Student: What are we starting with?

The target, a bacterial HicB family antitoxin: MKQPVQTSLKEGVNFIKLNRLPNKKLLSPLDAIVEPDDDGYIARTTDLPLYSFGDDIVEAVDSLKHEIESLYNDLMENDEFTEDWLRIKSFLKERITDFP

The antibody Fv: VH: EVQLQQSGPELVQPGASVKISCKTSGYRKSSQIMHWVKQSHGKSLEWIGGILTGFGVTSYKQSFKDKATLTVDKSSSTAYMELNSLTSEDSAVYYCATGRYGYWGQGTLVTVSA VL: DILLTQSPAILSVSPGERVSFSCRASQSVSNNLHWFQQRINGSPRLLIEYANTLASGIPSRFSGSGSGTDFTLTINSVESEDIADYYCQQRNTGPQTFGSGTKLEIK

Here is the predicted structure of the unmutated complex.
């Protein structure tokens, strides 16, 4: 296998848009970046402080989507909020909702 | 493989504080989220809170908001939970776990003696 | 907070038998219901995520089903190593909560 050549040709950061979530409705796309990491991939959001890993791109992105939903679920509970939480909560609230 | 190694057991007096560590080693599939979970003897598991390890943003269950403080040291891949103003009701095993709960620490026993 | 009620509290079976664990949520948690095994003196171990997806490294004798409020974990042929406590967990609505647990005993 010509690994160095493949790695070099895939050096691009792959910018993607997340258009769907597994269990919640996504009202507008979320920006993400996927890039190689060792023998697999890292997927991360650009506007949220989240990332995840996978053996392939699909797995990394699916795992990231689940992390996004976990954060949404945690932040929509009635907690006292710091400014950092309020910014993240507002961002998610504008873009994610439960299915009717 | 990812491993979470927690600090050892603690025997402390009422009113004291304790700081539990959770160090991540290995690579791949570790998540940005670290959760902390309490298990009192013979009882079920109770979520305390979580932290985004890359950025230090925290979320707490309301009942633990004044009890626990979650922090991270990114350079050492170590998450921390500090428990303050300890009472006998805080005696439990405390776990750290990754964001989708695929990896758990071995648990840290905290015993608060009279 | 969402209450997860597991029943029965204790299951006692012989090796090779099929067993099912029940978890009932006080309100819908969609498919955001997960199952864990905890052996004596051990940490919890993820078995099933999102109601029916087998976690990595978990034997195929484990399976999960259900959605909404009623969920089932099944072991189709119990082995002696399955002696443990079993917990369900929901992450649909904060705060995350765990069920009361079911202890599996082998006769």

Where do they meet?

Tutor: All structures and binding verdicts here are computed, not measured. Numbering runs sequentially along each chain, and residues without VH or VL belong to the target. CDR-H1 meets the strand carrying L50 and Y51, while CDR-H2 covers a hydrophobic patch including P49, L71, W85 and I88. CDR-H3 and the VL loops mainly face the polar helical surface from S63 to D74.

Student: In the first round, is VH L52D with VL Y50V predicted to bind better than the parent sequence?

Tutor: No, predicted worse. VH L52 rests against L50 and L71, and VL Y50 hydrogen-bonds to H66. The variant has no reliable pose, but placing a charge among leucines and removing that hydroxyl could both be costly.

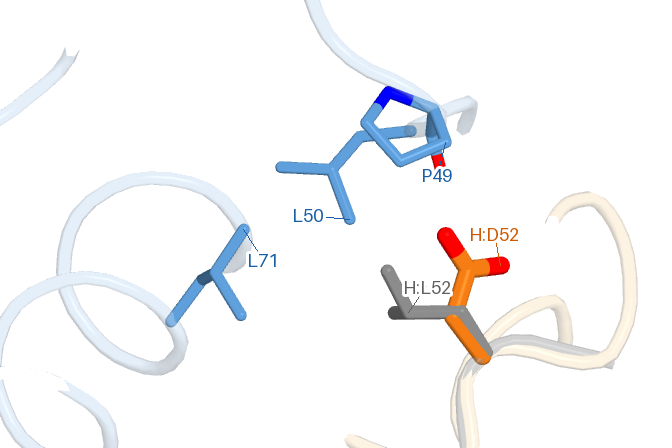
VH L52D, overlaid on the parent pose near P49, L50 and L71, with the old side chain gray, the new orange and target residues blue. In every panel, a dashed line is a polar contact in that particular model; a bond that most other predictions lack is treated as absent in the text.

Student: Should we consider VL Y50E plus VL R91Y a downgrade?

Tutor: No, essentially a lateral move in the predictions, so the parent sequence stays. The pose differs: VL Y91 lies against E77, replacing a backbone hydrogen bond to N73, while VL E50 leaves H66 and nears the like-charged E77. Gains and losses may cancel.

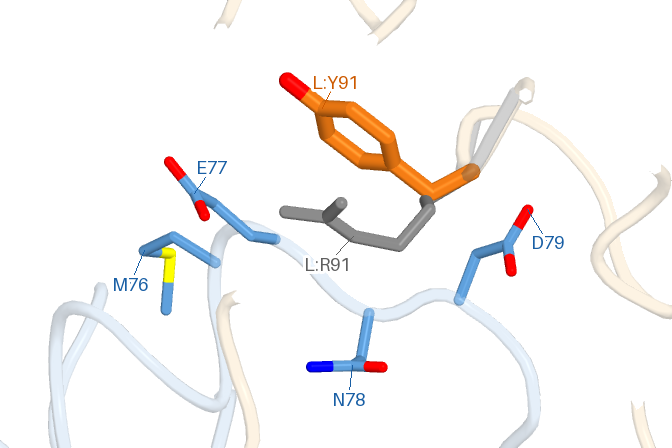
VL R91Y near M76, E77 and N78, with the old binder overlaid on the new pose.

Student: How would VH S31V with VH Q32R fare?

Tutor: Likely worse than the parent sequence. In CDR-H1, VH S31 only grazes E67, but VH Q32 nestles against L50 and Y51 and hydrogen-bonds to the latter. Arginine may be too long there, though the new pose is too uncertain to tell.

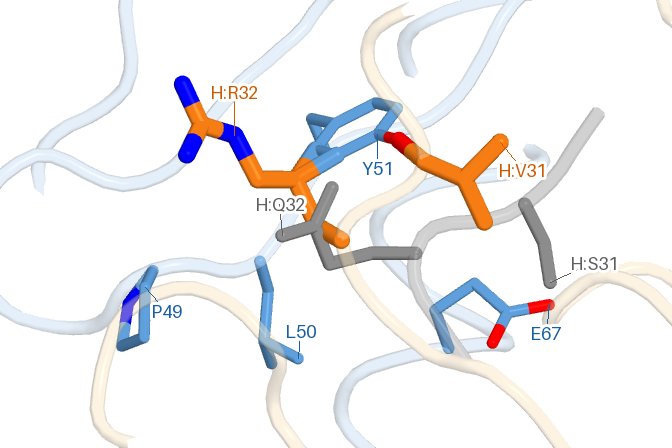
VH Q32R and VH S31V near L50, Y51 and E67.

Student: Could VH S31Y and VH S59N weaken the interaction?

Tutor: Yes, they likely weaken it. Both enlarge small serines, one near E67 and one against W85. Crowding is plausible, but no dependable pose emerges to show it.

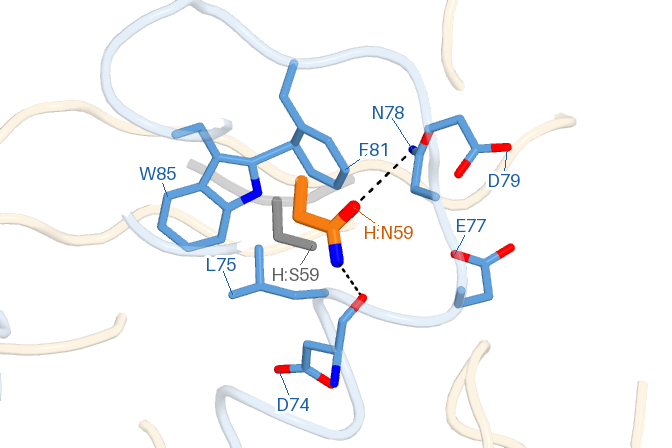
VH S59N near D74, L75, N78 and W85.

Student: Is VH H35Q with VH S59G predicted to be the better binder?

Tutor: No, predicted worse, again with uncertain placement. VH H35 only brushes D74, while glycine removes the side chain that meets W85. Both replacements of VH S59 lose, but each has a partner that could be responsible.

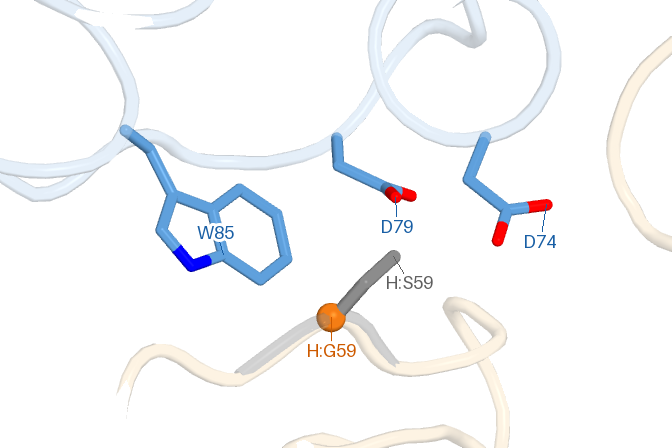
VH S59G, overlaid on the parent pose near D74, D79 and W85.

Student: Would VH T53Y plus VL N92H be a downgrade?

Tutor: Yes, a predicted downgrade, with no trustworthy pose. VH T53 has no lasting target contact, and VL N92 bonds to N73 through its backbone, which histidine also has. The contacts don't explain this loss.

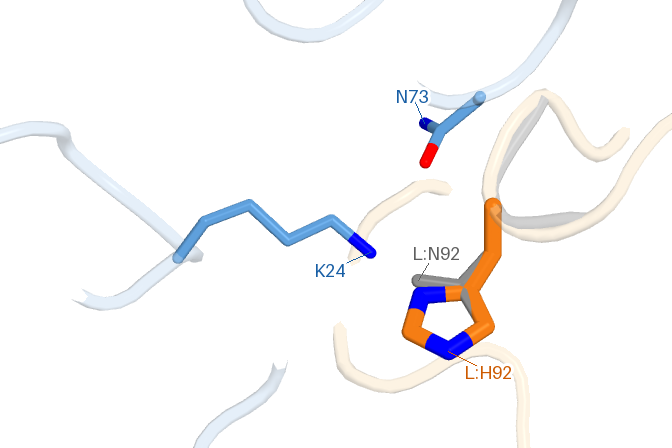
VL N92H, overlaid on the parent pose near K24 and N73.

Student: Were the binder to carry VH R100Q and VL R91A, how would it do?

Tutor: Likely worse. VH R100, in CDR-H3, hydrogen-bonds to S63 and lies along H66 and E67; VL R91 makes its backbone bond to N73. The model cannot place the variant firmly, but removing two positive charges facing an acidic helix may hurt.

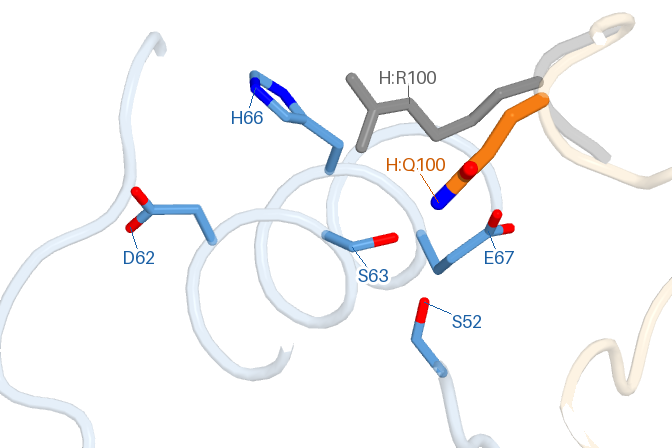
VH R100Q, overlaid on the parent pose near S63, H66 and E67.

Student: Could VH R100Q with VH S30G weaken binding?

Tutor: Unlikely; it is predicted to stay similar, and we keep the parent sequence. VH Q100 still lies along H66 and E67, hydrogen-bonding to E67 and the S63 backbone. VH G30 grazes Y51 as serine did. Glutamine can apparently substitute here, which casts suspicion on VL R91A in the previous round.

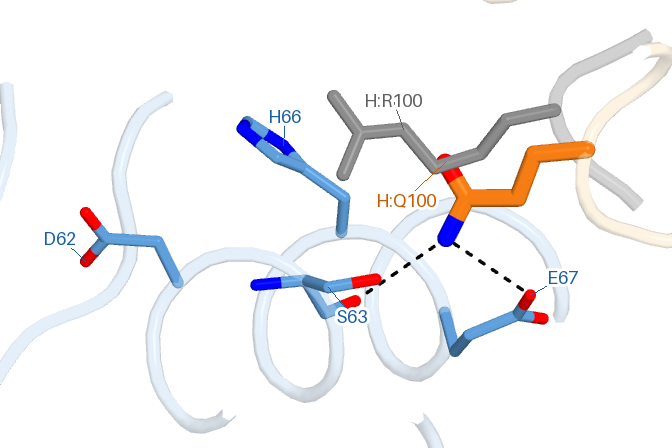
VH R100Q near S63, H66 and E67.

Student: Is VH L52P with VH F55D predicted to bind better?

Tutor: No, predicted worse, without a credible pose. These CDR-H2 residues cover L50, L71 and P49. Proline may distort the loop, and aspartate is a poor substitute for a ring against nonpolar P49.

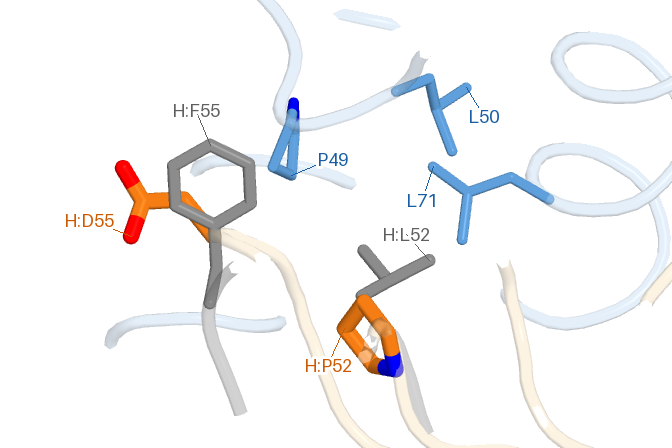
VH L52P and VH F55D, overlaid on the parent pose near P49, L50 and L71.

Student: Should VH Y27E plus VH Q32N count as a downgrade?

Tutor: No, a large predicted upgrade, and it becomes the parent sequence. VH N32 still sits against L50 and Y51, but now hydrogen-bonds to the Y51 backbone and to E67. VH E27 has no persistent contact, where tyrosine grazed D39. The pose shifts: VH S30 settles against Y51 and VH I33 against S70 and L71, while VH W47 leaves D74, VH L52 leaves L50 and VH V57 leaves I88. The shorter amide may draw CDR-H1 closer to the strand, though neither mutation is tested alone.

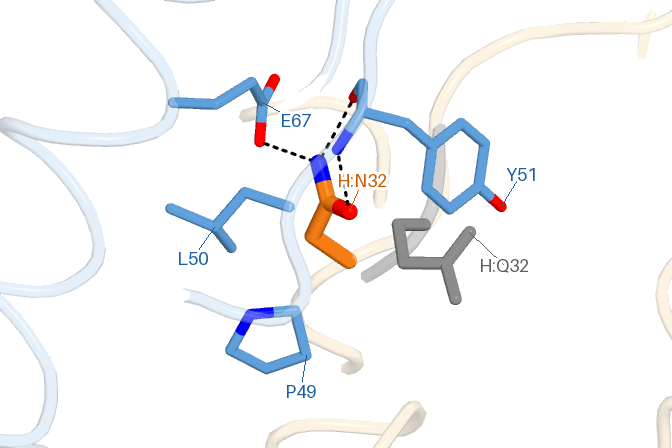
VH Q32N near L50, Y51 and E67.

Student: How would VH S30Y with VH S31Y fare against this parent sequence?

Tutor: Likely far worse. VH S30 now touches Y51 and S52 and hydrogen-bonds to E67, and the VH S31 backbone bonds to Y51. The tyrosines lose both bonds, keeping only contact with Y51, and VH I33 comes off L71. The rings seem too bulky for this close approach.

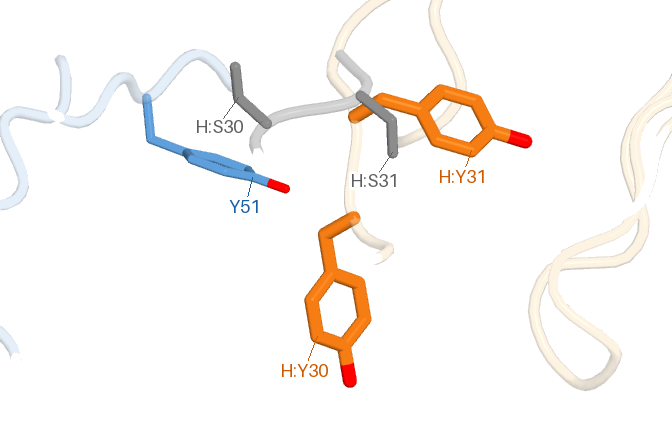
VH S30Y and VH S31Y near Y51, with the old binder overlaid on the new pose.

Student: Could VH G50A and VL R91K weaken the interaction?

Tutor: Yes, they likely weaken it greatly. In this parent sequence, VL R91 forms a salt bridge with D74; lysine merely brushes N73, although VL Q96 gains a hydrogen bond to D74. VH A50 loses glycine's faint contact with L75, and VH I33 also leaves L75. Arginine's reach and forked tip may matter beyond its charge, or the added methyl may disturb the fit.

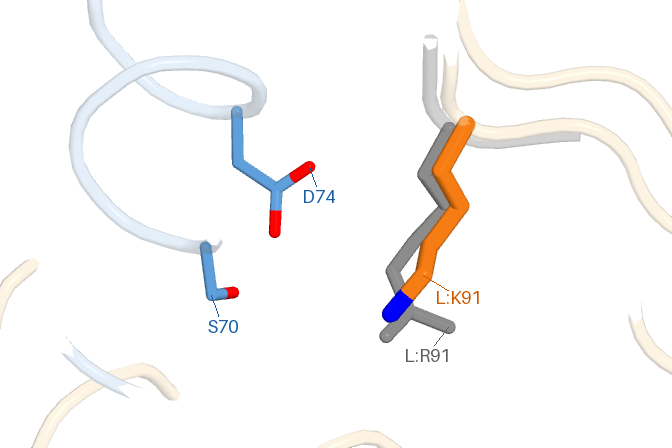
VL R91K near S70 and D74.

Student: Is VH L52V with VL N32A predicted to be better?

Tutor: No, predicted far worse. VH L52 spans P49 and L71, whereas valine scarcely reaches L71. VL A32 loses a light touch on N73, and contacts with D74, E80 and D84 disappear elsewhere. Valine is hydrophobic but probably too short.

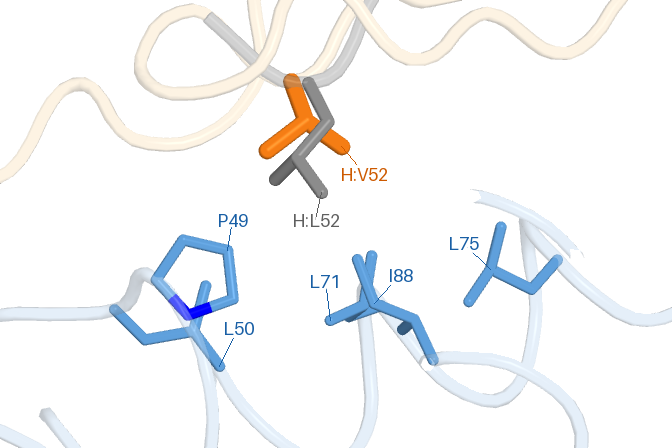
VH L52V near P49, L50 and L71.

Student: Would VH R28L plus VH N32Y be a downgrade?

Tutor: Yes, a large predicted downgrade. VH R28 pairs with D37 and lies on F53; leucine only skims Y51. VH Y32 keeps none of asparagine's contacts, and as the pose shifts, VH S31 loses its backbone bond to Y51. New packing on D74 and W85 apparently cannot replace these polar anchors.

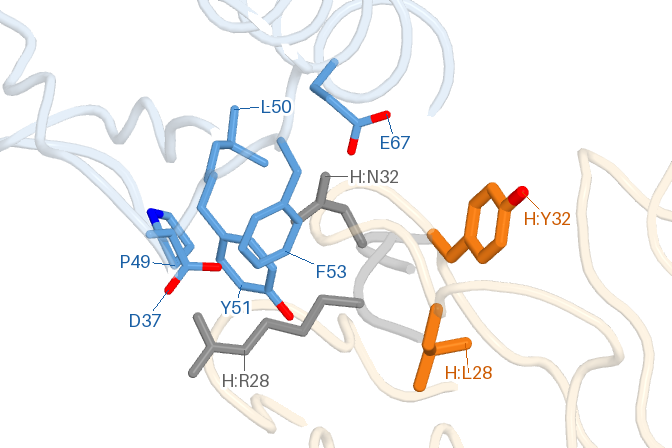
VH N32Y and VH R28L near D37, Y51, F53 and E67.

Student: How would the binder do with VH R28Q and VH L52F?

Tutor: Likely far worse, and its pose is unresolved. Glutamine cannot form the salt bridge to D37, and phenylalanine may overfill the space by P49 and L71. Either could account for it.

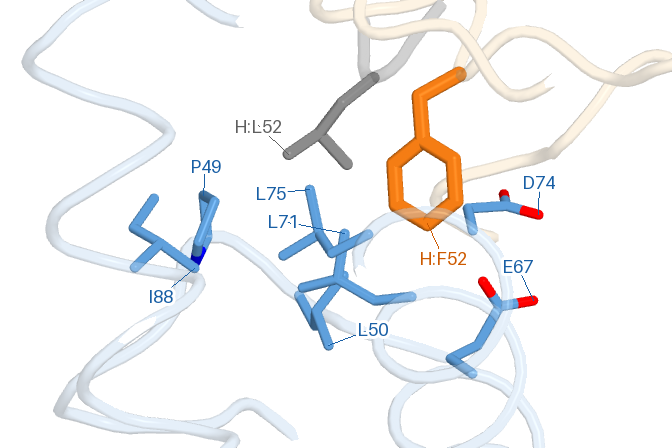
VH L52F near P49, L50 and L71.

Student: Could VH S30L with VH R100N weaken binding?

Tutor: Yes, likely by a wide margin. VH L30 loses serine's hold on Y51, S52 and E67. VH R100 has a salt bridge to E67 in this parent sequence, but asparagine only grazes D74 and E77 in a shifted pose. VH R28 and VH S31 lose their anchors too. Since glutamine was tolerated earlier, length at VH 100 may matter more than charge, though the leucine could be responsible.

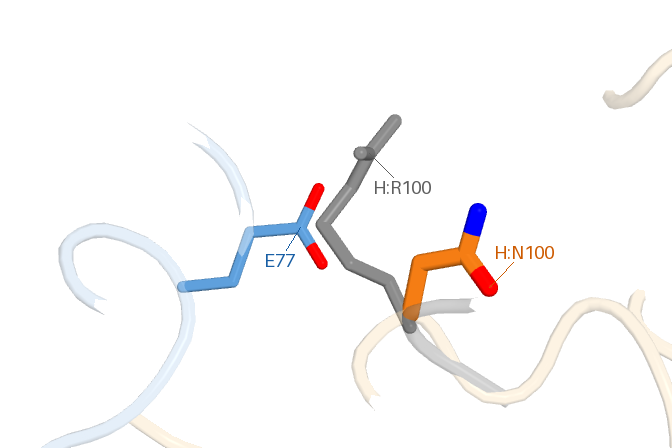
VH R100N near E77, with the old binder overlaid on the new pose.

Student: Is VH V57I with VL A55Q predicted to be the better binder?

Tutor: No, predicted comparable, so neither is kept. VH I57 retains valine's contact with W85 and adds E80, while VL 55 stays off the target. VH R28 swaps its salt bridge from D37 to D55. The extra carbon seems tolerated, without clear benefit.

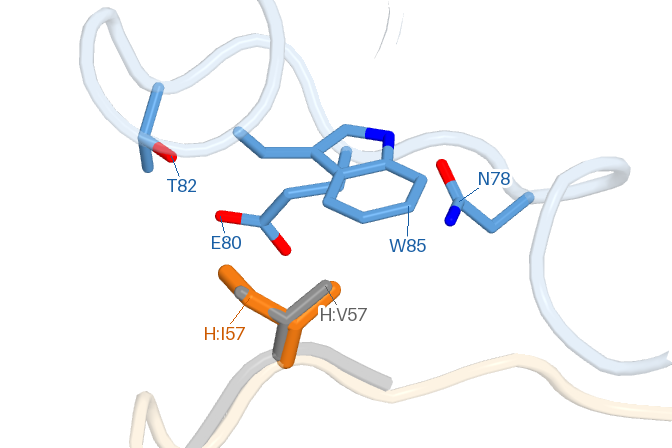
VH V57I near E80, T82 and W85.

Student: Should we consider VH F55L plus VH V57L a downgrade?

Tutor: No, a predicted upgrade, and both are kept. VH L55 holds P49 and I88 but gives up D84, which VH L57 now touches alongside W85. New hydrogen bonds involving backbone atoms link VH T58 to W85, VH S59 to L75 and VL G94 to E77, while VH loses polar contacts with E77, D79 and E80. The leucines may seat CDR-H2 more snugly, but they share the credit.

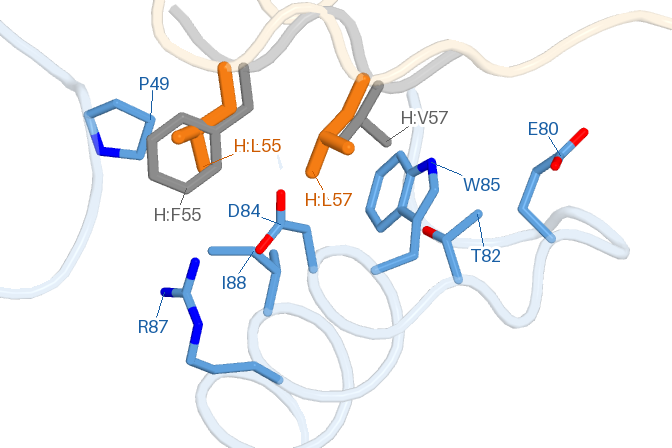
VH F55L and VH V57L near P49, D84, W85 and I88.

Student: Which design is best overall?

Tutor: That one, carrying VH Y27E, VH Q32N, VH F55L and VH V57L. It is predicted to bind far better than the start, with a confidently modeled interface.

Its sequence: VH: EVQLQQSGPELVQPGASVKISCKTSGERKSSNIMHWVKQSHGKSLEWIGGILTGLGLTSYKQSFKDKATLTVDKSSSTAYMELNSLTSEDSAVYYCATGRYGYWGQGTLVTVSA VL: DILLTQSPAILSVSPGERVSFSCRASQSVSNNLHWFQQRINGSPRLLIEYANTLASGIPSRFSGSGSGTDFTLTINSVESEDIADYYCQQRNTGPQTFGSGTKLEIK

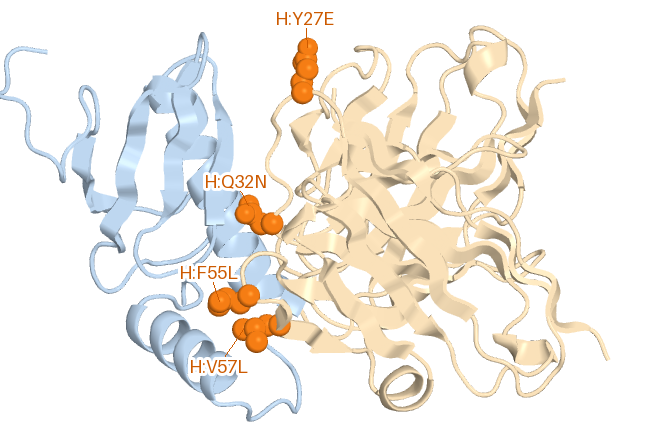
The whole final complex, with the target pale blue, the binder pale orange and the changed side chains as orange spheres.

Student: So what does this target want from a binder?

Tutor: The predictions favor a compact, polar CDR-H1 along the Y51 strand: small residues at VH 30 and VH 31, and asparagine at VH 32 bridging the Y51 backbone and E67. On the hydrophobic patch they favor medium aliphatic side chains, with VH I33 on L71 and L75, VH L52 on P49 and L71, VH L55 on P49 and I88, and VH L57 on W85.

Around these, arginines meet acids: VH R28 with D37, VL R91 with D74, and VH R100 with E67, where glutamine was tolerated in the starting design. The predictions argue against bulky residues at VH 30 to 32, aspartate on the hydrophobic patch, and shrinking or enlarging VH L52. Because mutations come in pairs, each single-position preference remains an inference.